Supplementary Note: Sequence Changes in a Nanobody Modeled Against a Clostridial HPt Domain

The most distinctive residue of the target site was a histidine, set in a helix just ahead of a glycine-rich stretch. The target was an HPt (histidine-containing phosphotransfer) domain protein from Clostridia, a member of a family that relays phosphoryl groups through a histidine. The binder was a nanobody.

Target sequence: MADKVYVDSDLKALIPKFLENRKEEIVKARTLLKENNFSELAELGHAIKGTGGGYGFNFVTELGAKIEKAAKNEDQDEIKDLVKRLEEHLENAEIIYD

Starting binder sequence: QVQLVESGGGLVQAGGSLRLSCAASGYTDSIILIGWFRQAPGKEREGVAAMTPDGGSPLYADSVKGRFTISRDKGKNTVYLQMDSLKPEDTATYYCAARGSKPTSPRKPQWGQGTQVTVSS

Predicted starting complex, target first:
Amino acid sequence: MADKVYVDSDLKALIPKFLENRKEEIVKARTLLKENNFSELAELGHAIKGTGGGYGFNFVTELGAKIEKAAKNEDQDEIKDLVKRLEEHLENAEIIYD
Amino acid sequence: QVQLVESGGGLVQAGGSLRLSCAASGYTDSIILIGWFRQAPGKEREGVAAMTPDGGSPLYADSVKGRFTISRDKGKNTVYLQMDSLKPEDTATYYCAARGSKPTSPRKPQWGQGTQVTVSS
């Protein structure tokens, strides 16, 4: 299913940086996962969850919440999968400004 | 309902600084994004900076990055825009706006009345 993301047109100038920051968080998440740093992974998941919805990226919020929960359970495999899904969503999202 | 009141605008020389304030009141618990926007004469309104209510991960338009800083007072419902190294191109009416929770099918953002910033060369 194509991931359509509806973004307020007034936010358009901020979206390139929003996406860049999410990509940096993916890199950070993979580093933290290699270090088994679940405490920082939970904090990162919490930040991702809090950021997505305001810009119209509701799936980012959902994935952030799941990453936070998986980190609290120290579930490495789930975190790896969730980070991959976040990366795929960002690469494949069709942004519609309304 | 959320009410937003901007202040701190004015006339300033190029290279100068201003600090804008946005006082939020009313049902502020529903805010999930708050930001600053500007509209110059004859131009479309554009987002300048935004942040989540907890203050995490502020974003900036490329045109102001490194010169403007958005921040909030954690004890108060006040958001600031520190504007440094101002250029004539920054001349605009600056608006504070807040976006509410998505699950309640929120209306378009709530807007303040705006504050004028004029940067002379």
């Amino acid at each position: 299913m194509a991931d359509k993301v509806y973004v307020d047109s007034d936010l358009k100038a901020l979206i390139p940086k929003f996406l860049e920051n999410r990509k940096e968080e993916i890199v950070k998440a993979r580093t933290l996962l290699k270090e088994n740093n679940f405490s920082e992974l939970a904090e990162l998941g919490h930040a991702i969850k809090g950021t997505g919805g305001g810009y119209g990226f509701n799936f980012v919020t959902e994935l952030g919440a799941k990453i936070e929960k998986a980190a609290k359970n120290e579930d490495q495999d789930e975190i790896k999968d969730l980070v991959k899904r976040l990366e795929e969503h960002l690469e494949n999202a069709e942004i519609i400004y309304d | 309902q959320v009410q937003l009141v901007e202040s701190g605008g004015g006339l300033v020389q190029a290279g100068g600084s201003l600090r804008l304030s946005c006082a939020a009141s009313g049902y502020t618990d529903s805010i999930i994004l708050i930001g600053w926007f500007r509209q110059a004469p004859g131009k479309e309104r554009e987002g300048v900076a935004a942040m989540t209510p907890d203050g995490g991960s502020p974003l900036y338009a490329d045109s102001v990055k490194g010169r403007f800083t958005i921040s909030r007072d954690k004890g108060k419902n006040t958001v600031y825009l520190q504007m440094d190294s101002l250029k004539p191109e920054d001349t605009a009416t600056y608006y504070c706006a807040a976006r509410g929770s998505k699950p309640t099918s929120p209306r378009k953002p709530q807007w303040g009345q705006g504050t004028q910033v004029t940067v002379s060369s």

Both chains were numbered sequentially from their first residue, so the nanobody positions do not follow an antibody numbering scheme. The histidine is His46 of the target. Around it, the site combined a small, glycine-rich surface (Gly50, Gly53, Gly54), a hydrophobic and aromatic patch (Leu11, Leu14, Phe18, Tyr55), and charges of both signs (Asp8, Asp10 and Glu25 against Lys17 and Arg22).

In the starting model, binder Leu33 in CDR1 lay against target Leu11, Gly54 and Tyr55, while its neighbor Ile32 covered Gly54. Binder Leu59 in CDR2 sat among Lys17, Phe18 and Tyr55. The binder framework gathered around target Asp10: Arg45 formed a salt bridge with it, Gly47 a backbone-to-backbone hydrogen bond, and Phe37 and Trp111 lay against it. Binder Arg99 in CDR3 rested on Gly54.

All structures and binding effects described here were computed, and none has been tested by experiment. Each candidate was compared with the baseline, meaning the best design up to that point, and its mutations were kept only if it was predicted to bind better.

1. The first candidate carried glutamate in place of Ser57, in CDR2 of the binder. Ser57 had made only light contact with target Arg22 and Thr51. Introduced into the binder, glutamate at this position gave a predicted affinity that was conserved, and the baseline was retained. Glu57 found no steady partner on the target. Elsewhere, binder Ala50 came to rest on Tyr55, while Arg99 lost its contact with Gly54. The new negative charge could in principle have paired with Arg22, but no such pairing formed in the model, which may be why little changed.

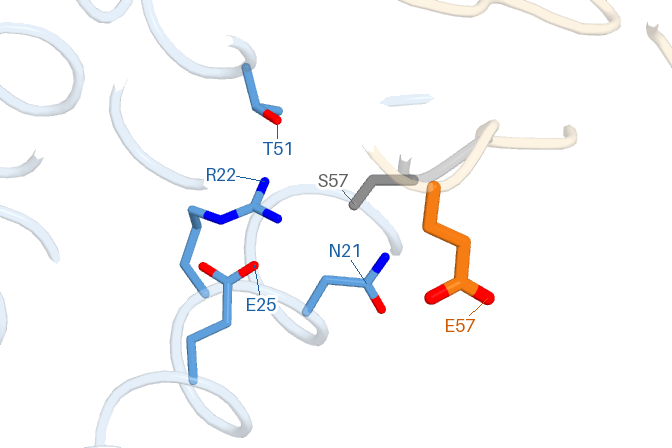
Close-up of glutamate in place of Ser57 (orange, with the old side chain in gray) near target residues Asn21, Arg22, Glu25 and Thr51 (blue). Only one of the repeated predictions is pictured each time, with dashes for its possible hydrogen bonds; some don't hold up in repeat predictions, and the text doesn't count them.

2. The next candidate combined tyrosine in place of Leu33, in CDR1, with tryptophan in place of Leu59, in CDR2. Leu33 had lain against target Leu11, Gly54 and Tyr55, and Leu59 against Lys17, Phe18 and Tyr55. What the pair did, basically, was reduce predicted binding by a large margin, and neither mutation was kept. The modeling gave no reliable placement of this binder on the target, so no new contacts can be described. Both mutations put a bulkier aromatic side chain where a leucine had been in contact, and one or both may have been too large. The two effects cannot be separated.

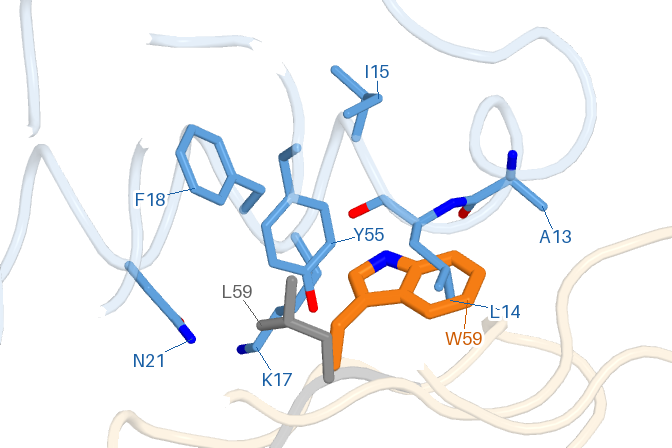
Close-up of tryptophan in place of Leu59, with the variant laid onto the earlier design's pose, near target residues Ala13, Leu14, Ile15, Lys17, Phe18, Asn21 and Tyr55.

3. Position 57 was then changed again, to asparagine in place of Ser57. The serine still made only its light contact with target Arg22 and Thr51. Asparagine was predicted to make binding no different, and the baseline stood. Asn57 formed a hydrogen bond to Thr51. One small, uncharged polar side chain had replaced another, which probably explains the modest effect.

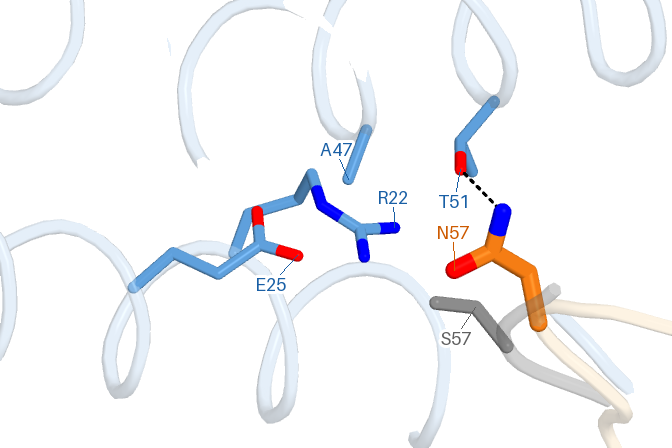
Close-up of asparagine in place of Ser57 near target residues Arg22, Glu25, Ala47 and Thr51.

4. This candidate carried serine in place of Gly55, in CDR2, and lysine in place of Pro106, in CDR3. Neither original residue had made steady contact with the target. Introduced together, the two mutations gave a predicted affinity that was improved, and both entered the baseline. Ser55 brushed against target Thr51, and Lys106 had no steady contact. These contacts do not explain the gain, and neither mutation can be credited with it separately.

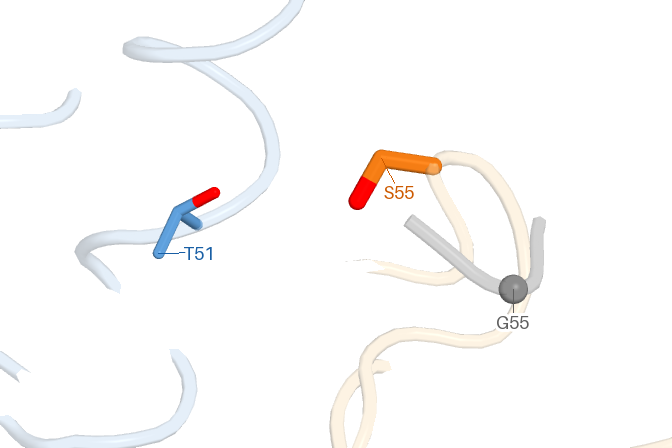
Close-up of serine in place of Gly55, with the old binder laid onto the new pose, near target residue Thr51.

5. The following candidate placed lysine in place of Leu59, in CDR2. The leucine was still held among target Lys17, Phe18 and Tyr55. What lysine did here, basically, was reduce predicted binding severely, and it was discarded. As with the earlier pair that included this position, no dependable placement emerged from the modeling. Lysine brings a positive charge to a spot beside the target's own Lys17, so repulsion between like charges is a plausible cause.

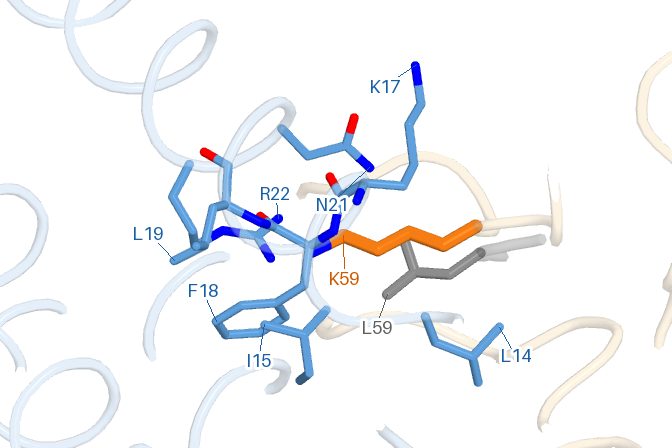
Close-up of lysine in place of Leu59, with the variant laid onto the earlier design's pose, near target residues Leu14, Ile15, Lys17, Phe18, Leu19, Asn21 and Arg22.

6. Tryptophan in place of Leu59 returned, now paired with glutamine in place of Arg99, in CDR3. Leu59 had its usual contacts with target Lys17, Phe18 and Tyr55. In the current baseline, Arg99 formed a salt bridge with target Asp8, a hydrogen bond to the backbone of Gly54, and a packing contact with Gly54. Together the mutations were predicted to make binding much weaker, and the baseline was unchanged. The whole binder shifted on the target. Trp59 settled against Ala13, Leu14 and Lys17, and Gln99 kept only its packing on Gly54. Binder Pro109 gained contact with Asp8, but Leu33 lost Leu11, Phe37 lost Asp10, and Gly47 lost its backbone hydrogen bond to Asp10. Glutamine has no charge to pair with Asp8, which may have contributed, though the share of each mutation is unknown.

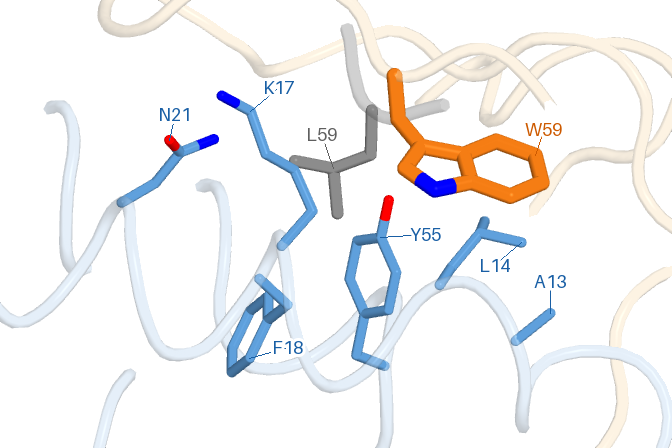
Close-up of tryptophan in place of Leu59 near target residues Ala13, Leu14, Lys17, Phe18, Asn21 and Tyr55.

7. Glutamate in place of Ser57 was tried again, this time on the baseline carrying Ser55 and Lys106. In that background, Ser57 had no steady contact with the target. Introduced into this binder, glutamate gave a predicted affinity that was improved, and it joined the baseline. Glu57 now formed a salt bridge with target Arg22, although it also sat close to the like-charged Glu25. Binder Lys106 gained a hydrogen bond to Asn58. The pairing of opposite charges with Arg22, absent when this mutation was first modeled, is the likeliest reason for the gain.

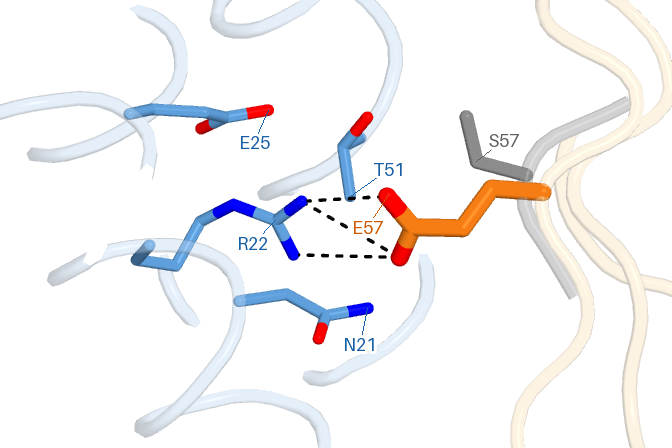
Close-up of glutamate in place of Ser57 near target residues Asn21, Arg22, Glu25 and Thr51.

8. The next candidate combined alanine in place of Thr52, in CDR2, with leucine in place of Pro109, in CDR3. Thr52 had lightly touched target Gly50, Thr51 and Tyr55, while Pro109 had no steady contact. What the two did, basically, was leave predicted binding as it was, and they were not adopted. Ala52 rested on Thr51 and Leu109 on Asp8. Ser55 gained a hydrogen bond to Thr51, Glu57 one to Asn21, and Arg99 one to the backbone of Gly54, but Arg99 no longer packed against Asp8. The contacts do not show why these gains brought no predicted benefit.

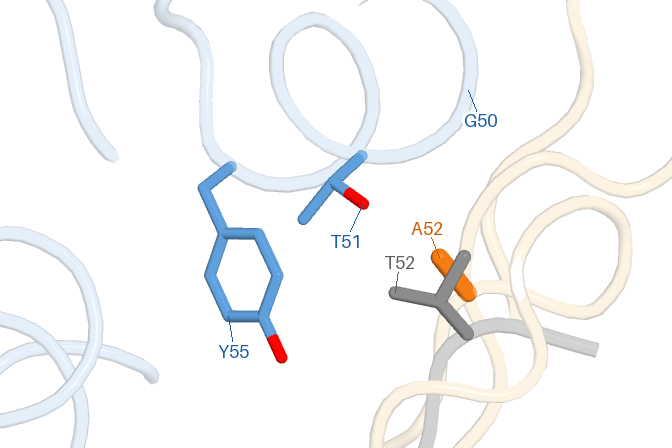
Close-up of alanine in place of Thr52 near target residues Gly50, Thr51 and Tyr55.

9. Serine in place of Thr52 was then combined with isoleucine in place of Pro53, also in CDR2. Thr52 had its light contacts with target Gly50, Thr51 and Tyr55, and Pro53 had none that were steady. The pair was predicted to make binding no different, and the baseline remained. Ser52 rested on Thr51, while Ile53 stayed without a steady contact. Binder Asp54 packed on Gly50 and Ser55 hydrogen-bonded to Thr51, but Arg45 lost its packing on Asp10 and Lys106 its hydrogen bond to Asn58. These small gains and losses may have offset one another.

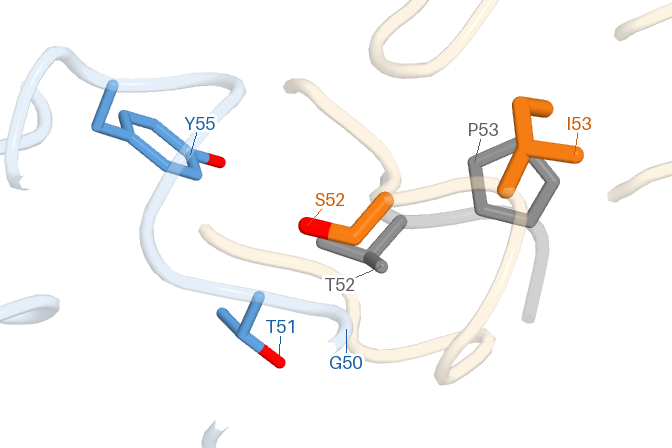
Close-up of serine in place of Thr52 and isoleucine in place of Pro53 near target residues Gly50, Thr51 and Tyr55.

10. Glutamine in place of Glu57 tested the charge in CDR2 directly. Glu57 had formed a salt bridge with target Arg22, with Glu25 close by. Introduced into the binder, glutamine gave a predicted affinity that was compromised, and glutamate was retained. Gln57 only grazed Asn21, Arg22 and Glu25, and binder Arg45 lost its packing on Asp10. Glutamine is similar in size to glutamate but uncharged, so the lost salt bridge probably mattered more than any relief from the repulsion of Glu25.

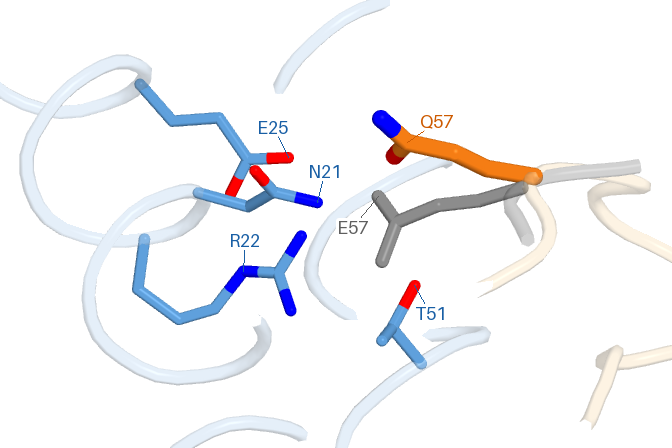
Close-up of glutamine in place of Glu57 near target residues Asn21, Arg22, Glu25 and Thr51.

11. This candidate carried arginine in place of Pro103, in CDR3. The proline had made no steady contact with the target. What arginine did, basically, was leave predicted binding as it was, and it was not carried forward. Arg103 also lacked a steady contact, and Lys106 lost its hydrogen bond to Asn58. Position 103 seems to lie too far from the target for its side chain to matter much.

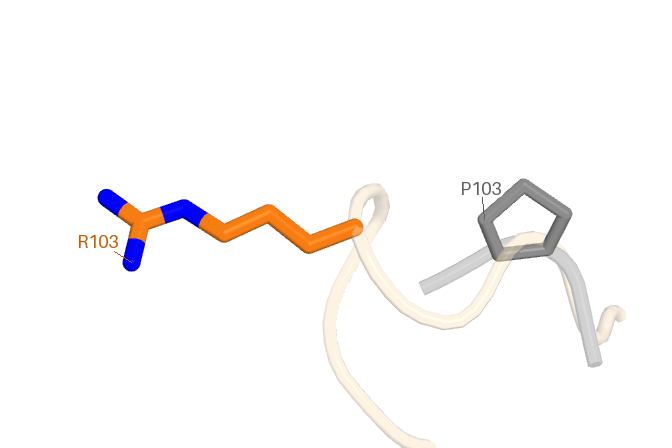
Close-up of arginine in place of Pro103, with the old binder laid onto the new pose and no target residue close enough to be drawn.

12. Position 57 was revisited with tyrosine in place of Glu57. The glutamate had its salt bridge with target Arg22 and its uneasy proximity to Glu25. Tyrosine was predicted to make binding far weaker, and the baseline kept its glutamate. Tyr57 made no steady contact with the target. An uncharged aromatic ring cannot replace the salt bridge, which probably accounts for part of the loss, although the contacts do not explain its full size.

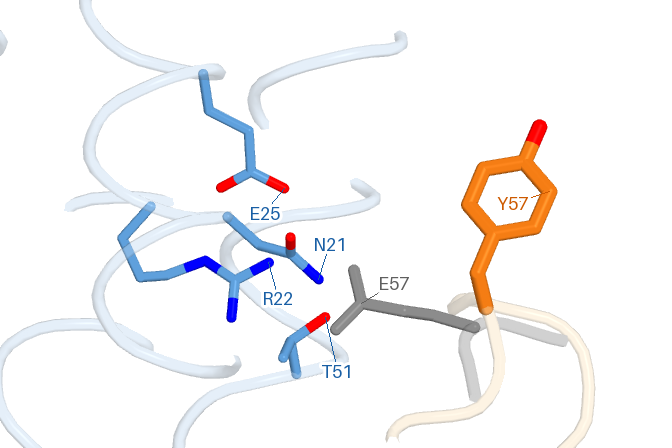
Close-up of tyrosine in place of Glu57 near target residues Asn21, Arg22, Glu25 and Thr51.

13. Asparagine in place of Asp54, in CDR2, was paired with valine in place of Arg99, in CDR3. Asp54 had lightly touched target His46 and Gly50, whereas Arg99 had packed against Asp8 and formed a salt bridge with it. Introduced together, the mutations gave a predicted affinity that was severely compromised, and neither was kept. Asn54 hydrogen-bonded to His46, including its backbone, and packed on Gly50. Glu57 gained a hydrogen bond to Asn21, and binder Arg107 packed on Gly53. Val99, however, only grazed Gly54, and Lys106 lost its hydrogen bond to Asn58. Valine cannot form a salt bridge with Asp8, a likely contributor to the loss, though the pair was not separated.

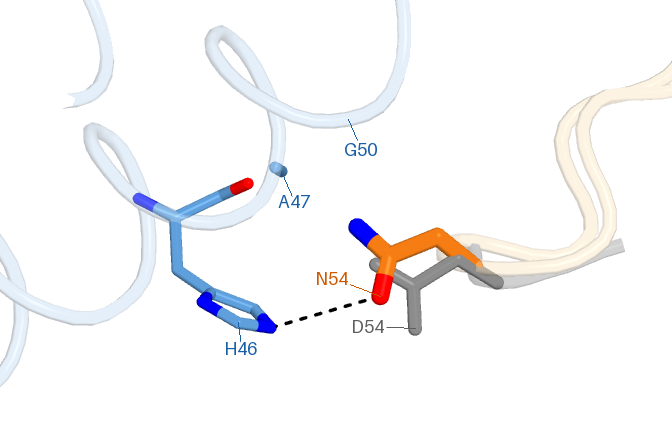
Close-up of asparagine in place of Asp54 near target residues His46, Ala47 and Gly50.

14. Glycine in place of Asp54 was then modeled alone. The aspartate had made only its light contact with target His46 and Gly50. What glycine did, basically, was leave predicted binding as it was, and the aspartate stayed. Gly54 of the binder had no steady contact with the target. Since Asp54 had contributed so little contact, removing its side chain probably cost little.

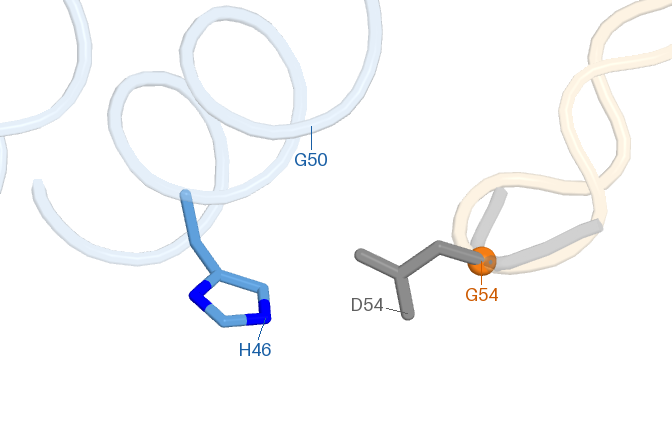
Close-up of glycine in place of Asp54 near target residues His46 and Gly50.

15. In CDR3, threonine in place of Lys102 was examined next. The lysine had made no steady contact with the target. Threonine was predicted to make binding no different, and the baseline was unchanged. Thr102 had no steady contact either, so the loss of a positive charge here appeared to have little consequence.

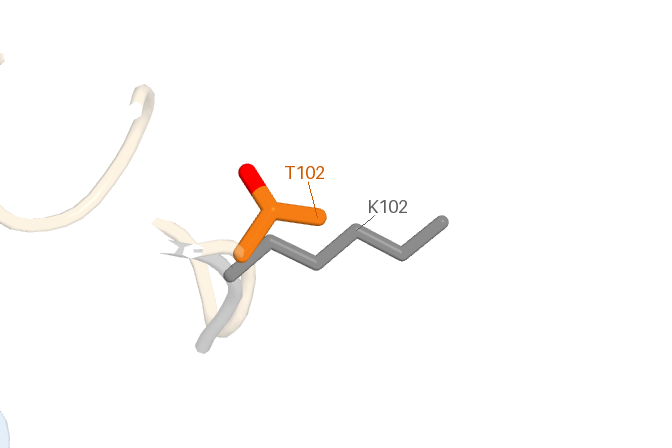
Close-up of threonine in place of Lys102, with no target residue close enough to be drawn.

16. This candidate joined leucine in place of Ala50, in CDR2, with arginine in place of Lys106, in CDR3. Ala50 had lightly touched target Leu14 and Tyr55, while Lys106 had packed on Gly53 and hydrogen-bonded to Asn58. Introduced together, the two gave a predicted affinity that was compromised, and both were rejected. Leu50 packed more fully on Leu14 and Tyr55, but Arg106 made no steady contact. Arg45 lost its packing on Asp10, and Arg99 its packing on Asp8. The added hydrophobic contact may have been outweighed by these losses, but the contributions of the two mutations remain unresolved.

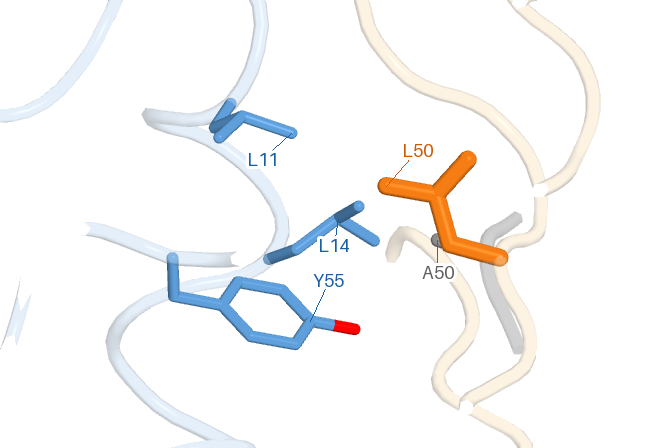
Close-up of leucine in place of Ala50 near target residues Leu11, Leu14 and Tyr55.

The best design overall was therefore the starting nanobody with Ser55, Glu57 and Lys106, the candidate from paragraph 7. It was predicted to bind far better than the starting design, and its modeled interface was confident.

Final binder sequence: QVQLVESGGGLVQAGGSLRLSCAASGYTDSIILIGWFRQAPGKEREGVAAMTPDSGEPLYADSVKGRFTISRDKGKNTVYLQMDSLKPEDTATYYCAARGSKPTSKRKPQWGQGTQVTVSS

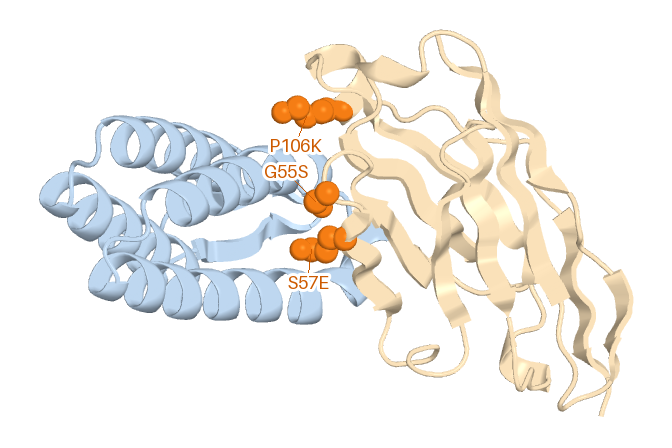
The whole final complex, with the target in pale blue, the binder in pale orange, and the side chains that differ from the start as orange spheres.

Taken together, the predictions favor a binder that matches both the hydrophobic patch and the charges of this target. At binder position 59, they favor leucine against Lys17, Phe18 and Tyr55. Lysine alone was strongly unfavorable there, and tryptophan appeared only in pairs that did badly. Leucine at position 33 fits the surface of Leu11, Gly54 and Tyr55, but its replacement by tyrosine was never modeled alone.

At position 57, the predictions favor a negative charge that reaches Arg22. Glutamate helped only where that salt bridge formed, and both glutamine and tyrosine were worse in its place. At position 99, a positive charge facing Asp8 appears valuable, since both uncharged replacements came in strongly unfavorable candidates, though always with a second mutation. Around Asp10, the framework contacts of Phe37, Arg45, Gly47 and Trp111 persisted in the final model and seem worth preserving, although none of these positions was mutated.

Ser55 and Lys106 are favored as a pair, with their separate contributions unknown. Positions 52, 53, 54, 102, 103 and 109 appeared tolerant of the changes that left binding level, so they offer less leverage. The predictions advise against placing a positive charge beside Lys17, giving up the charge partners of Arg22 or Asp8, or assuming that an extra contact or hydrogen bond will by itself strengthen binding.